Scientist: The target is the Phage-Barnase-EndoU-ColicinE5/D-RelE like nuclease 3 domain-containing protein from Eubacteriales.

Target sequence: MIDKYKAYKKVGVINAEAATKLGFEFYGDVYASPGVLRHIIRRHGKQLTRNIKDNLTIIIERIICSPDYIGMNRRKTEIGAIELVKKIDSYIMLVLEFDTQNRYLYVASMYPVTKSKMKNKLYSGSIKEAV

Starting nanobody, numbered sequentially rather than by an antibody scheme: QGQLVESGGGLVQPGGSLRLSCADAGDISRYLSLAWYRQAPGKERELVARIPINGVTNYADFVKGRFTISRDNAKSTLYLQMNSLKPEDTAMYYCARKRGIFISDPFKYWGQGTRVTVSA

Colleague: All structures and outcomes here are computed predictions, untested by experiment.

Scientist: What does L32Y do in the binder's CDR1?

Colleague: It makes a poorer predicted binder. Leu32 rests against the target's Phe98, whereas the tyrosine candidate cannot be placed reliably. A larger ring with a polar tip may fit badly at this hydrophobic contact.

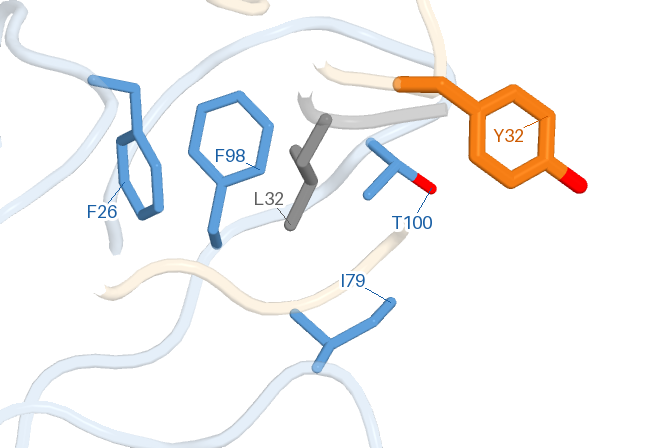
L32Y, with the old side chain gray, the new one orange, and target residues Phe26, Ile79, Phe98 and Thr100 blue. Only one of the repeated predictions is pictured each time, with dashes for its possible hydrogen bonds; the text follows the consensus of the predictions, so the two can differ.

Scientist: And I103P, in CDR3?

Colleague: Predicted affinity falls sharply. Ile103 lies along the target's Gly23, Phe24 and Glu25, making a backbone hydrogen bond with Gly23. Proline lacks an amide hydrogen and restricts the backbone, so it probably disrupts that pairing, though its binding geometry is uncertain.

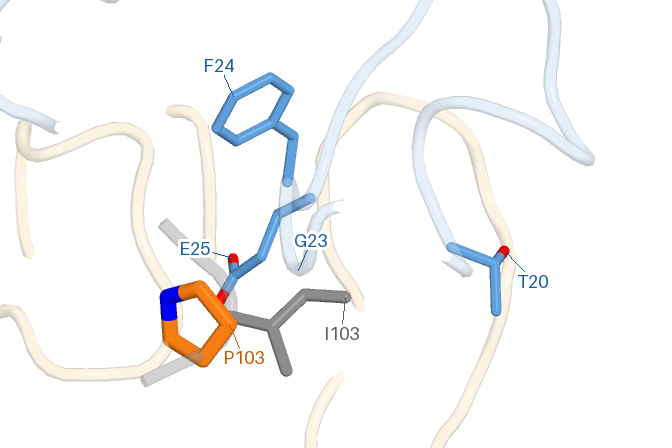
I103P beside target residues Gly23, Phe24 and Glu25.

Scientist: How about I101V in the same loop?

Colleague: It is predicted to be harmless, without any gain, so Ile101 stays. Valine keeps the backbone hydrogen bonds to the target's Glu25 and Ile79 and the contact with Phe98, but trades packing along Ile79 to Ile82 for Phe26. Some packing by the binder's Leu32, Asn54 and Lys98 also goes. A smaller hydrophobic residue seems tolerable here.

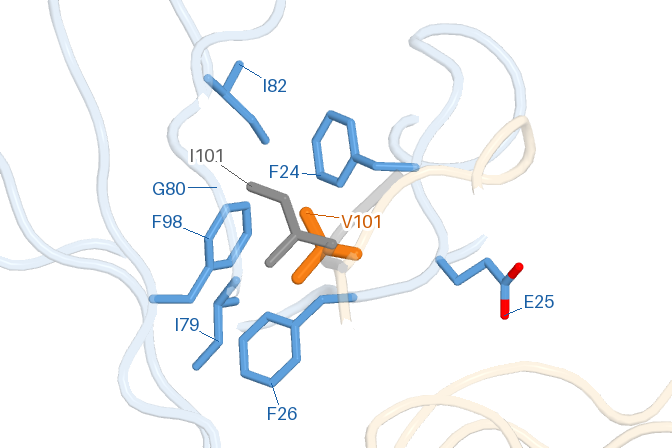
I101V among target residues Glu25, Phe26, Ile79, Ile82 and Phe98.

Scientist: What happens next door with F102T?

Colleague: That candidate comes out behind in the prediction. Phe102 nestles against the target's Phe24, Met72 and Ile82, and with threonine no dependable arrangement emerges. A small polar side chain presumably cannot cover this hydrophobic patch.

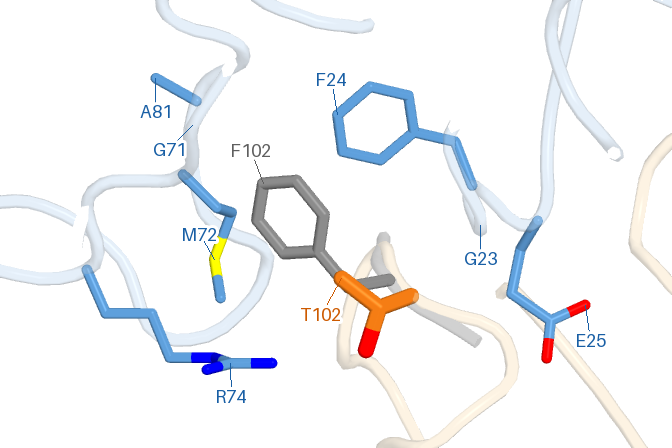
F102T with target residues Phe24, Met72, Arg74 and Ala81.

Scientist: And D105G, further along CDR3?

Colleague: It is far inferior by the score. Asp105 forms a salt bridge with the target's Arg74, while the glycine candidate has no clear placement. Losing the charge and loosening the loop could both contribute.

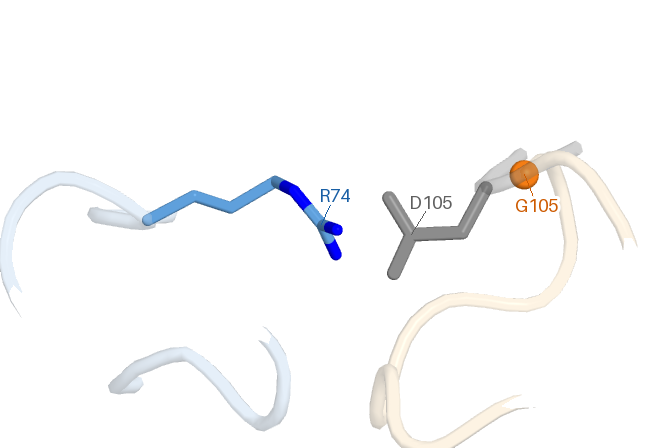
D105G beside the target's Arg74.

Scientist: How does P52S fare in CDR2?

Colleague: Predicted affinity rises, and P52S enters the baseline. Proline and serine alike only graze the target's Glu25, so their contacts don't explain the gain. Serine may let the loop settle more comfortably.

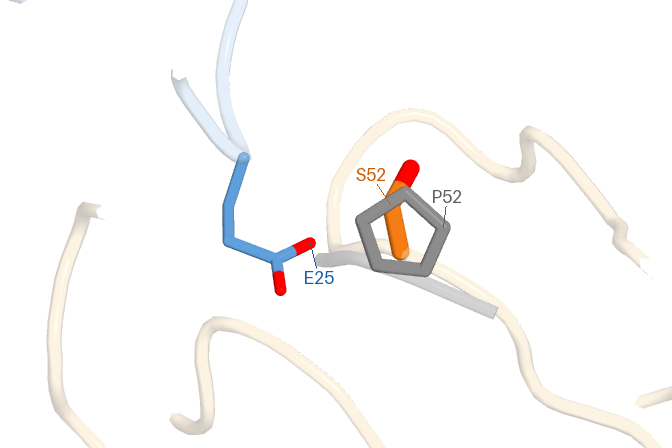
P52S near the target's Glu25.

Scientist: On that baseline, what does L32K do?

Colleague: It is predicted to be very harmful. Leu32 now touches the target's Glu25 as well as Phe98, but lysine finds no lasting partner, despite the nearby acid. Together with the tyrosine result, this suggests a preference for a moderately sized nonpolar side chain.

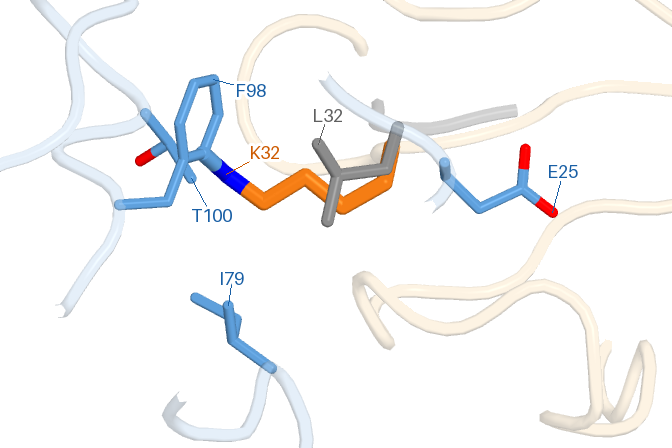
L32K with target residues Glu25, Ile79, Phe98 and Thr100.

Scientist: What about I53E in CDR2?

Colleague: It gives a poorer predicted binder. Ile53 sits against the target's Phe26, Phe98 and Arg103. Glutamate forms a salt bridge with Arg103 but leaves the aromatic rings. Elsewhere, the binder's Phe102 reaches target Gly80, and its Ser104 hydrogen-bonds to target Arg74. These additions apparently cannot replace the hydrophobic packing.

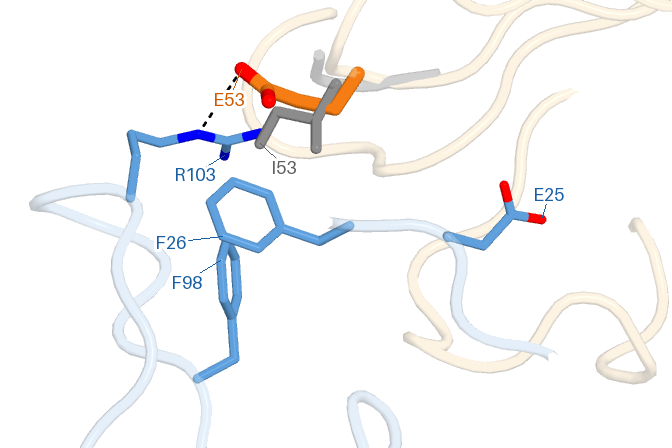
I53E facing target residues Phe26, Phe98 and Arg103.

Scientist: And S104P in CDR3?

Colleague: It comes out far behind in the prediction. Ser104 only brushes the target's Met72, so lost contact hardly accounts for that. The proline complex is uncertain, but a constrained backbone might misalign the binder's neighbouring Ile103 and Asp105.

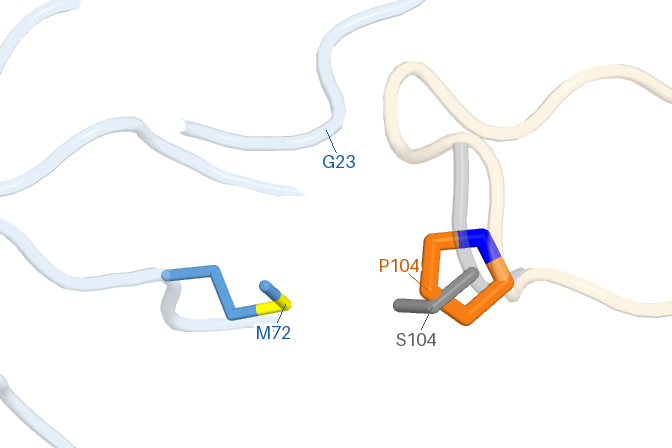
S104P near target residues Gly23 and Met72.

Scientist: What does F102I give?

Colleague: A much poorer predicted binder. Phenylalanine contacts the target's Phe24, Met72, Ala81 and Ile82, while isoleucine meets only Met72 and Arg74. The binder's Ile101 also exchanges target Phe98 for Met72. Hydrophobicity alone seems insufficient, and the ring's shape probably matters.

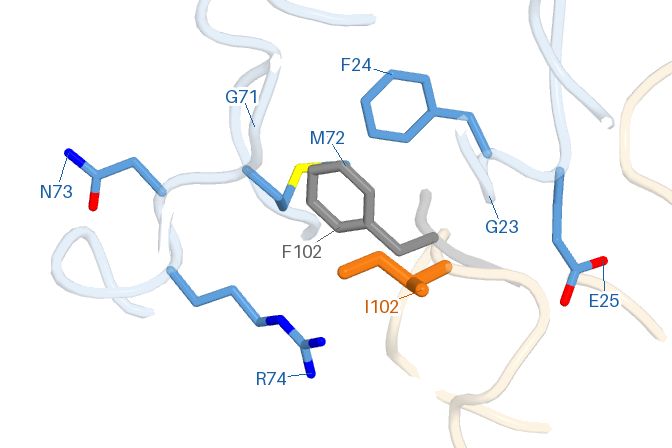
F102I among target residues Phe24, Met72 and Arg74.

Scientist: How does N54L do in CDR2?

Colleague: Predicted affinity falls steeply. Leucine still lies against the target's Phe26 and Tyr27, but loses asparagine's hydrogen bond to the Tyr27 backbone. The binder's Leu32, Ile53 and Phe102 shed some packing, although its Arg99 gains a salt bridge to target Glu78. The missing hydrogen bond may be part of the cost.

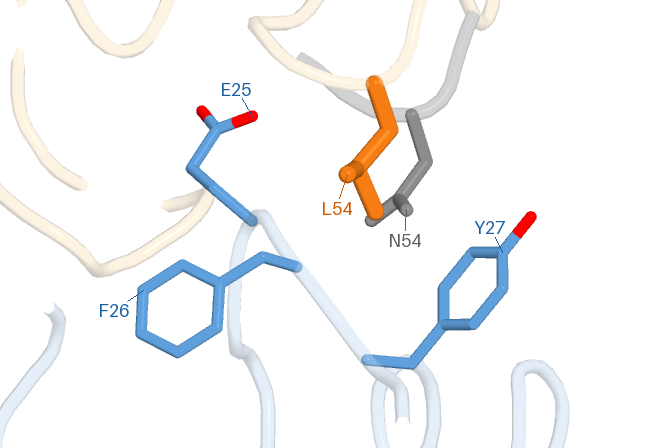
N54L alongside target residues Glu25, Phe26 and Tyr27.

Scientist: And I101N, back in CDR3?

Colleague: It is far inferior by the score. Asparagine keeps the backbone pairing with the target's Glu25 and adds a hydrogen bond to the Phe26 backbone, but loses the pairing with Ile79 and the contact with Ile82. The binder's Leu32, Ile53 and Phe102 lose packing too. Since valine is tolerated, polarity in these hydrophobic surroundings is the likely problem.

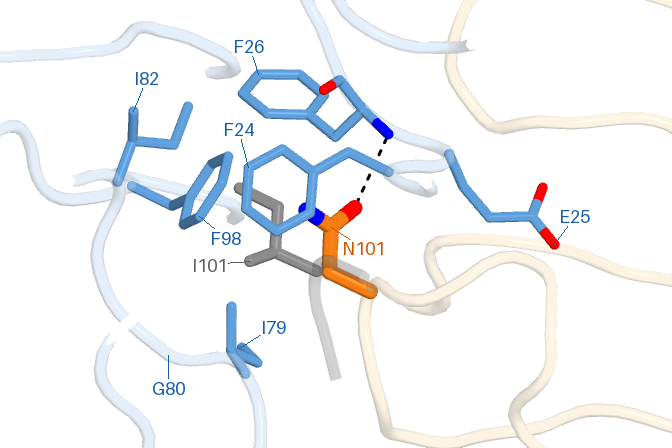
I101N among target residues Glu25, Phe26, Ile79, Ile82 and Phe98.

Scientist: What about Y109S, at the end of CDR3?

Colleague: It comes out ahead in the prediction and joins P52S in the baseline. Tyrosine scarcely reaches the target's Glu78, and serine makes no persistent contact with the target. The contacts leave this gain unexplained.

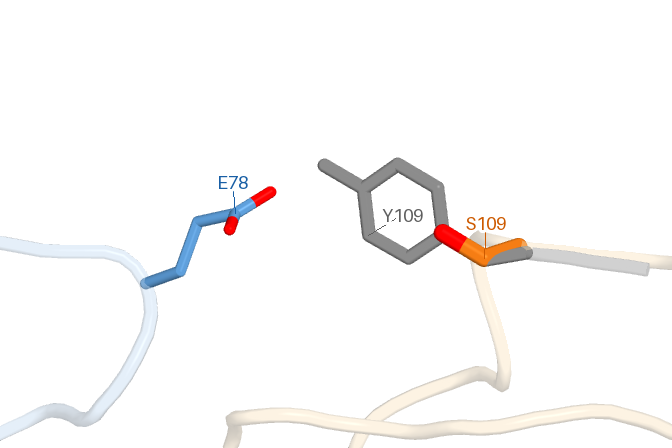
Y109S with the target's Glu78.

Scientist: And S33A in CDR1?

Colleague: That edit is predicted to be helpful, so it is carried forward too. Ser33 leans on the target's Glu25, whereas alanine only skims it. The hydroxyl appears dispensable, though the contacts don't show why removing it helps.

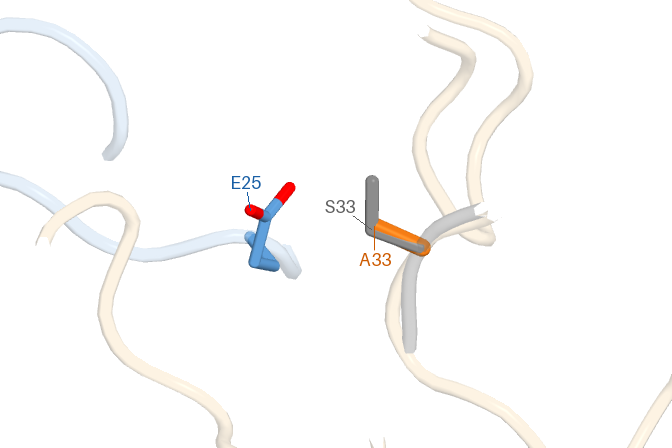
S33A beside the target's Glu25.

Scientist: How does N54G compare with this baseline?

Colleague: It is inferior by the score. Asn54 both touches the target's Tyr27 and hydrogen-bonds to its backbone. Glycine bonds to Tyr27 through its own backbone but loses the packing, while the binder's Ser52 gains contact with target Glu25. Less contact at position 54, or more flexibility, could be responsible.

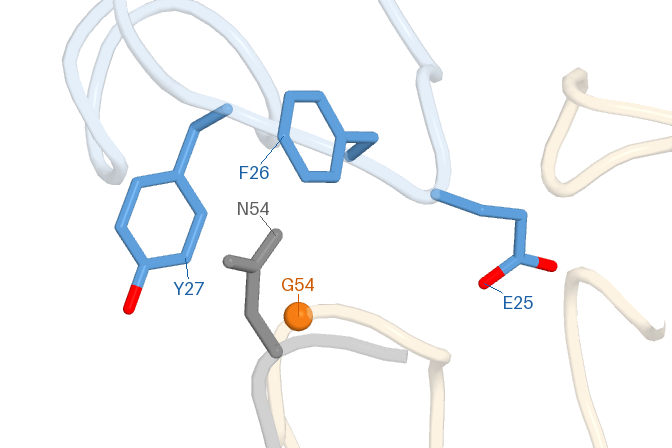
N54G near target residues Glu25, Phe26 and Tyr27.

Scientist: What does R99I do in CDR3?

Colleague: Predicted affinity is about unchanged, and the baseline keeps arginine. Isoleucine still touches the target's Glu78 but gives up the salt bridge, and the binder's Ile101 loses packing against target Ile79. This particular charge pair seems to add little.

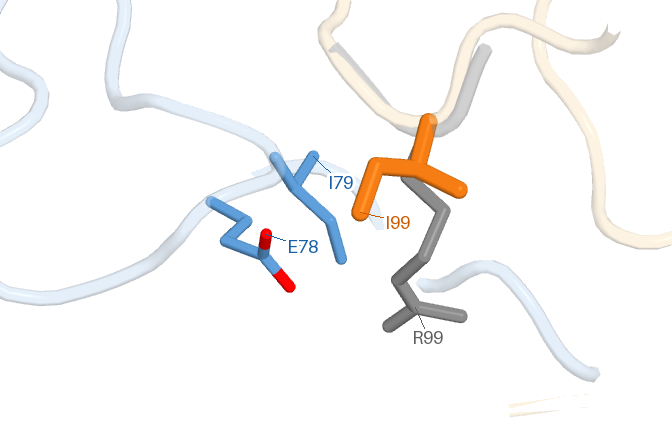
R99I next to target residues Glu78 and Ile79.

Scientist: And N54D?

Colleague: It is predicted to be strongly harmful. Aspartate retains the contact with the target's Tyr27 and the hydrogen bond to its backbone, and even adds Phe26, so the contacts don't explain the drop. As the shape is so similar, I suspect the negative charge, perhaps through the cost of shedding water or through proximity to the target's Glu25.

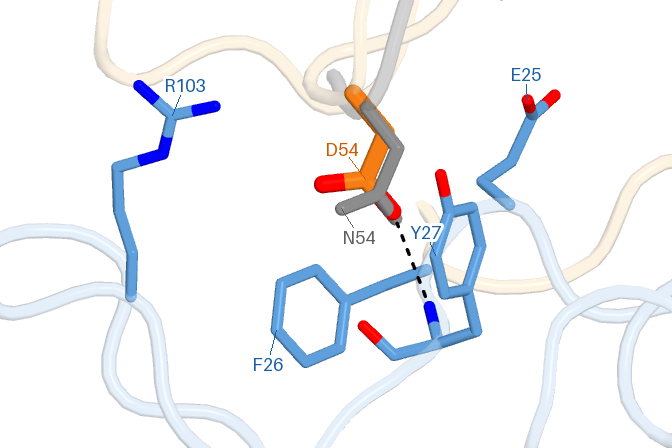
N54D with target residues Glu25, Phe26, Tyr27 and Arg103.

Scientist: What happens with F102R?

Colleague: Predicted affinity falls. Arginine preserves contact with the target's Phe24 and Met72, but loses Gly80, Ala81 and Ile82 and brings a positive charge close to Arg74. The binder's Ile101 picks up target Gly80. Incomplete packing and repulsion are both plausible costs.

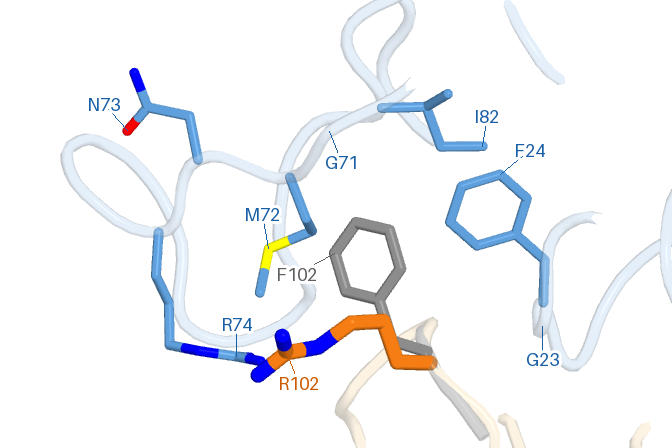
F102R among target residues Phe24, Met72, Arg74 and Ile82.

Scientist: Which candidate is best overall?

Colleague: The one carrying S33A+P52S+Y109S. It is a far better predicted binder than the start, and its interface is modelled with confidence.

Its sequence: QGQLVESGGGLVQPGGSLRLSCADAGDISRYLALAWYRQAPGKERELVARISINGVTNYADFVKGRFTISRDNAKSTLYLQMNSLKPEDTAMYYCARKRGIFISDPFKSWGQGTRVTVSA

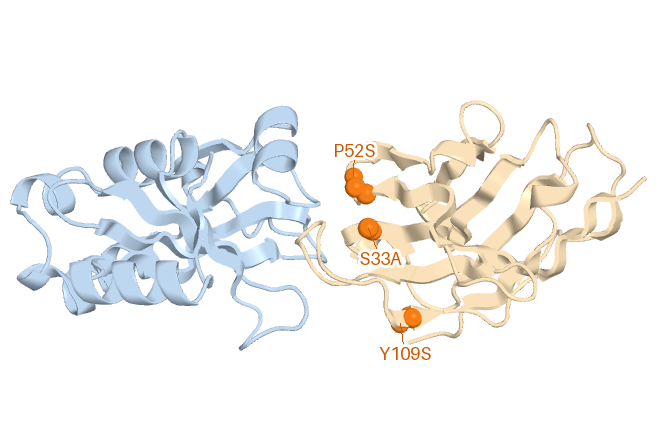
The whole final complex, with the target pale blue, the binder pale orange and the side chains of S33A+P52S+Y109S as orange spheres.

Scientist: So what does this target want from a binder?

Colleague: The predictions favor a CDR3 that combines backbone pairing with hydrophobic packing. The binder's Ile101 pairs with target Glu25 and Ile79, and its Ile103 with target Gly23. Position 101 accepts isoleucine or valine. At 102, phenylalanine covers the target's Phe24, Met72 and Gly80 to Ile82, and outranks threonine, isoleucine and arginine.

Around that core, they favor nonpolar side chains at binder positions 32 and 53, against target Phe98, and a neutral, hydrogen-bonding asparagine at 54, against target Tyr27. Salt bridges appear unequal: the binder's Asp105, opposite target Arg74, looks worth keeping, while its Arg99 can give way to isoleucine. The binder's Arg50 and Lys98 pair with target Glu25, although no candidate tests them.

The predicted gains come from small residues at the margins of the binder's interface: Ala33, Ser52 and Ser109. The changes to avoid are proline at 103 or 104, glycine at 105, tyrosine or lysine at 32, asparagine at 101, an acid at 53 or 54, and leucine or glycine at 54.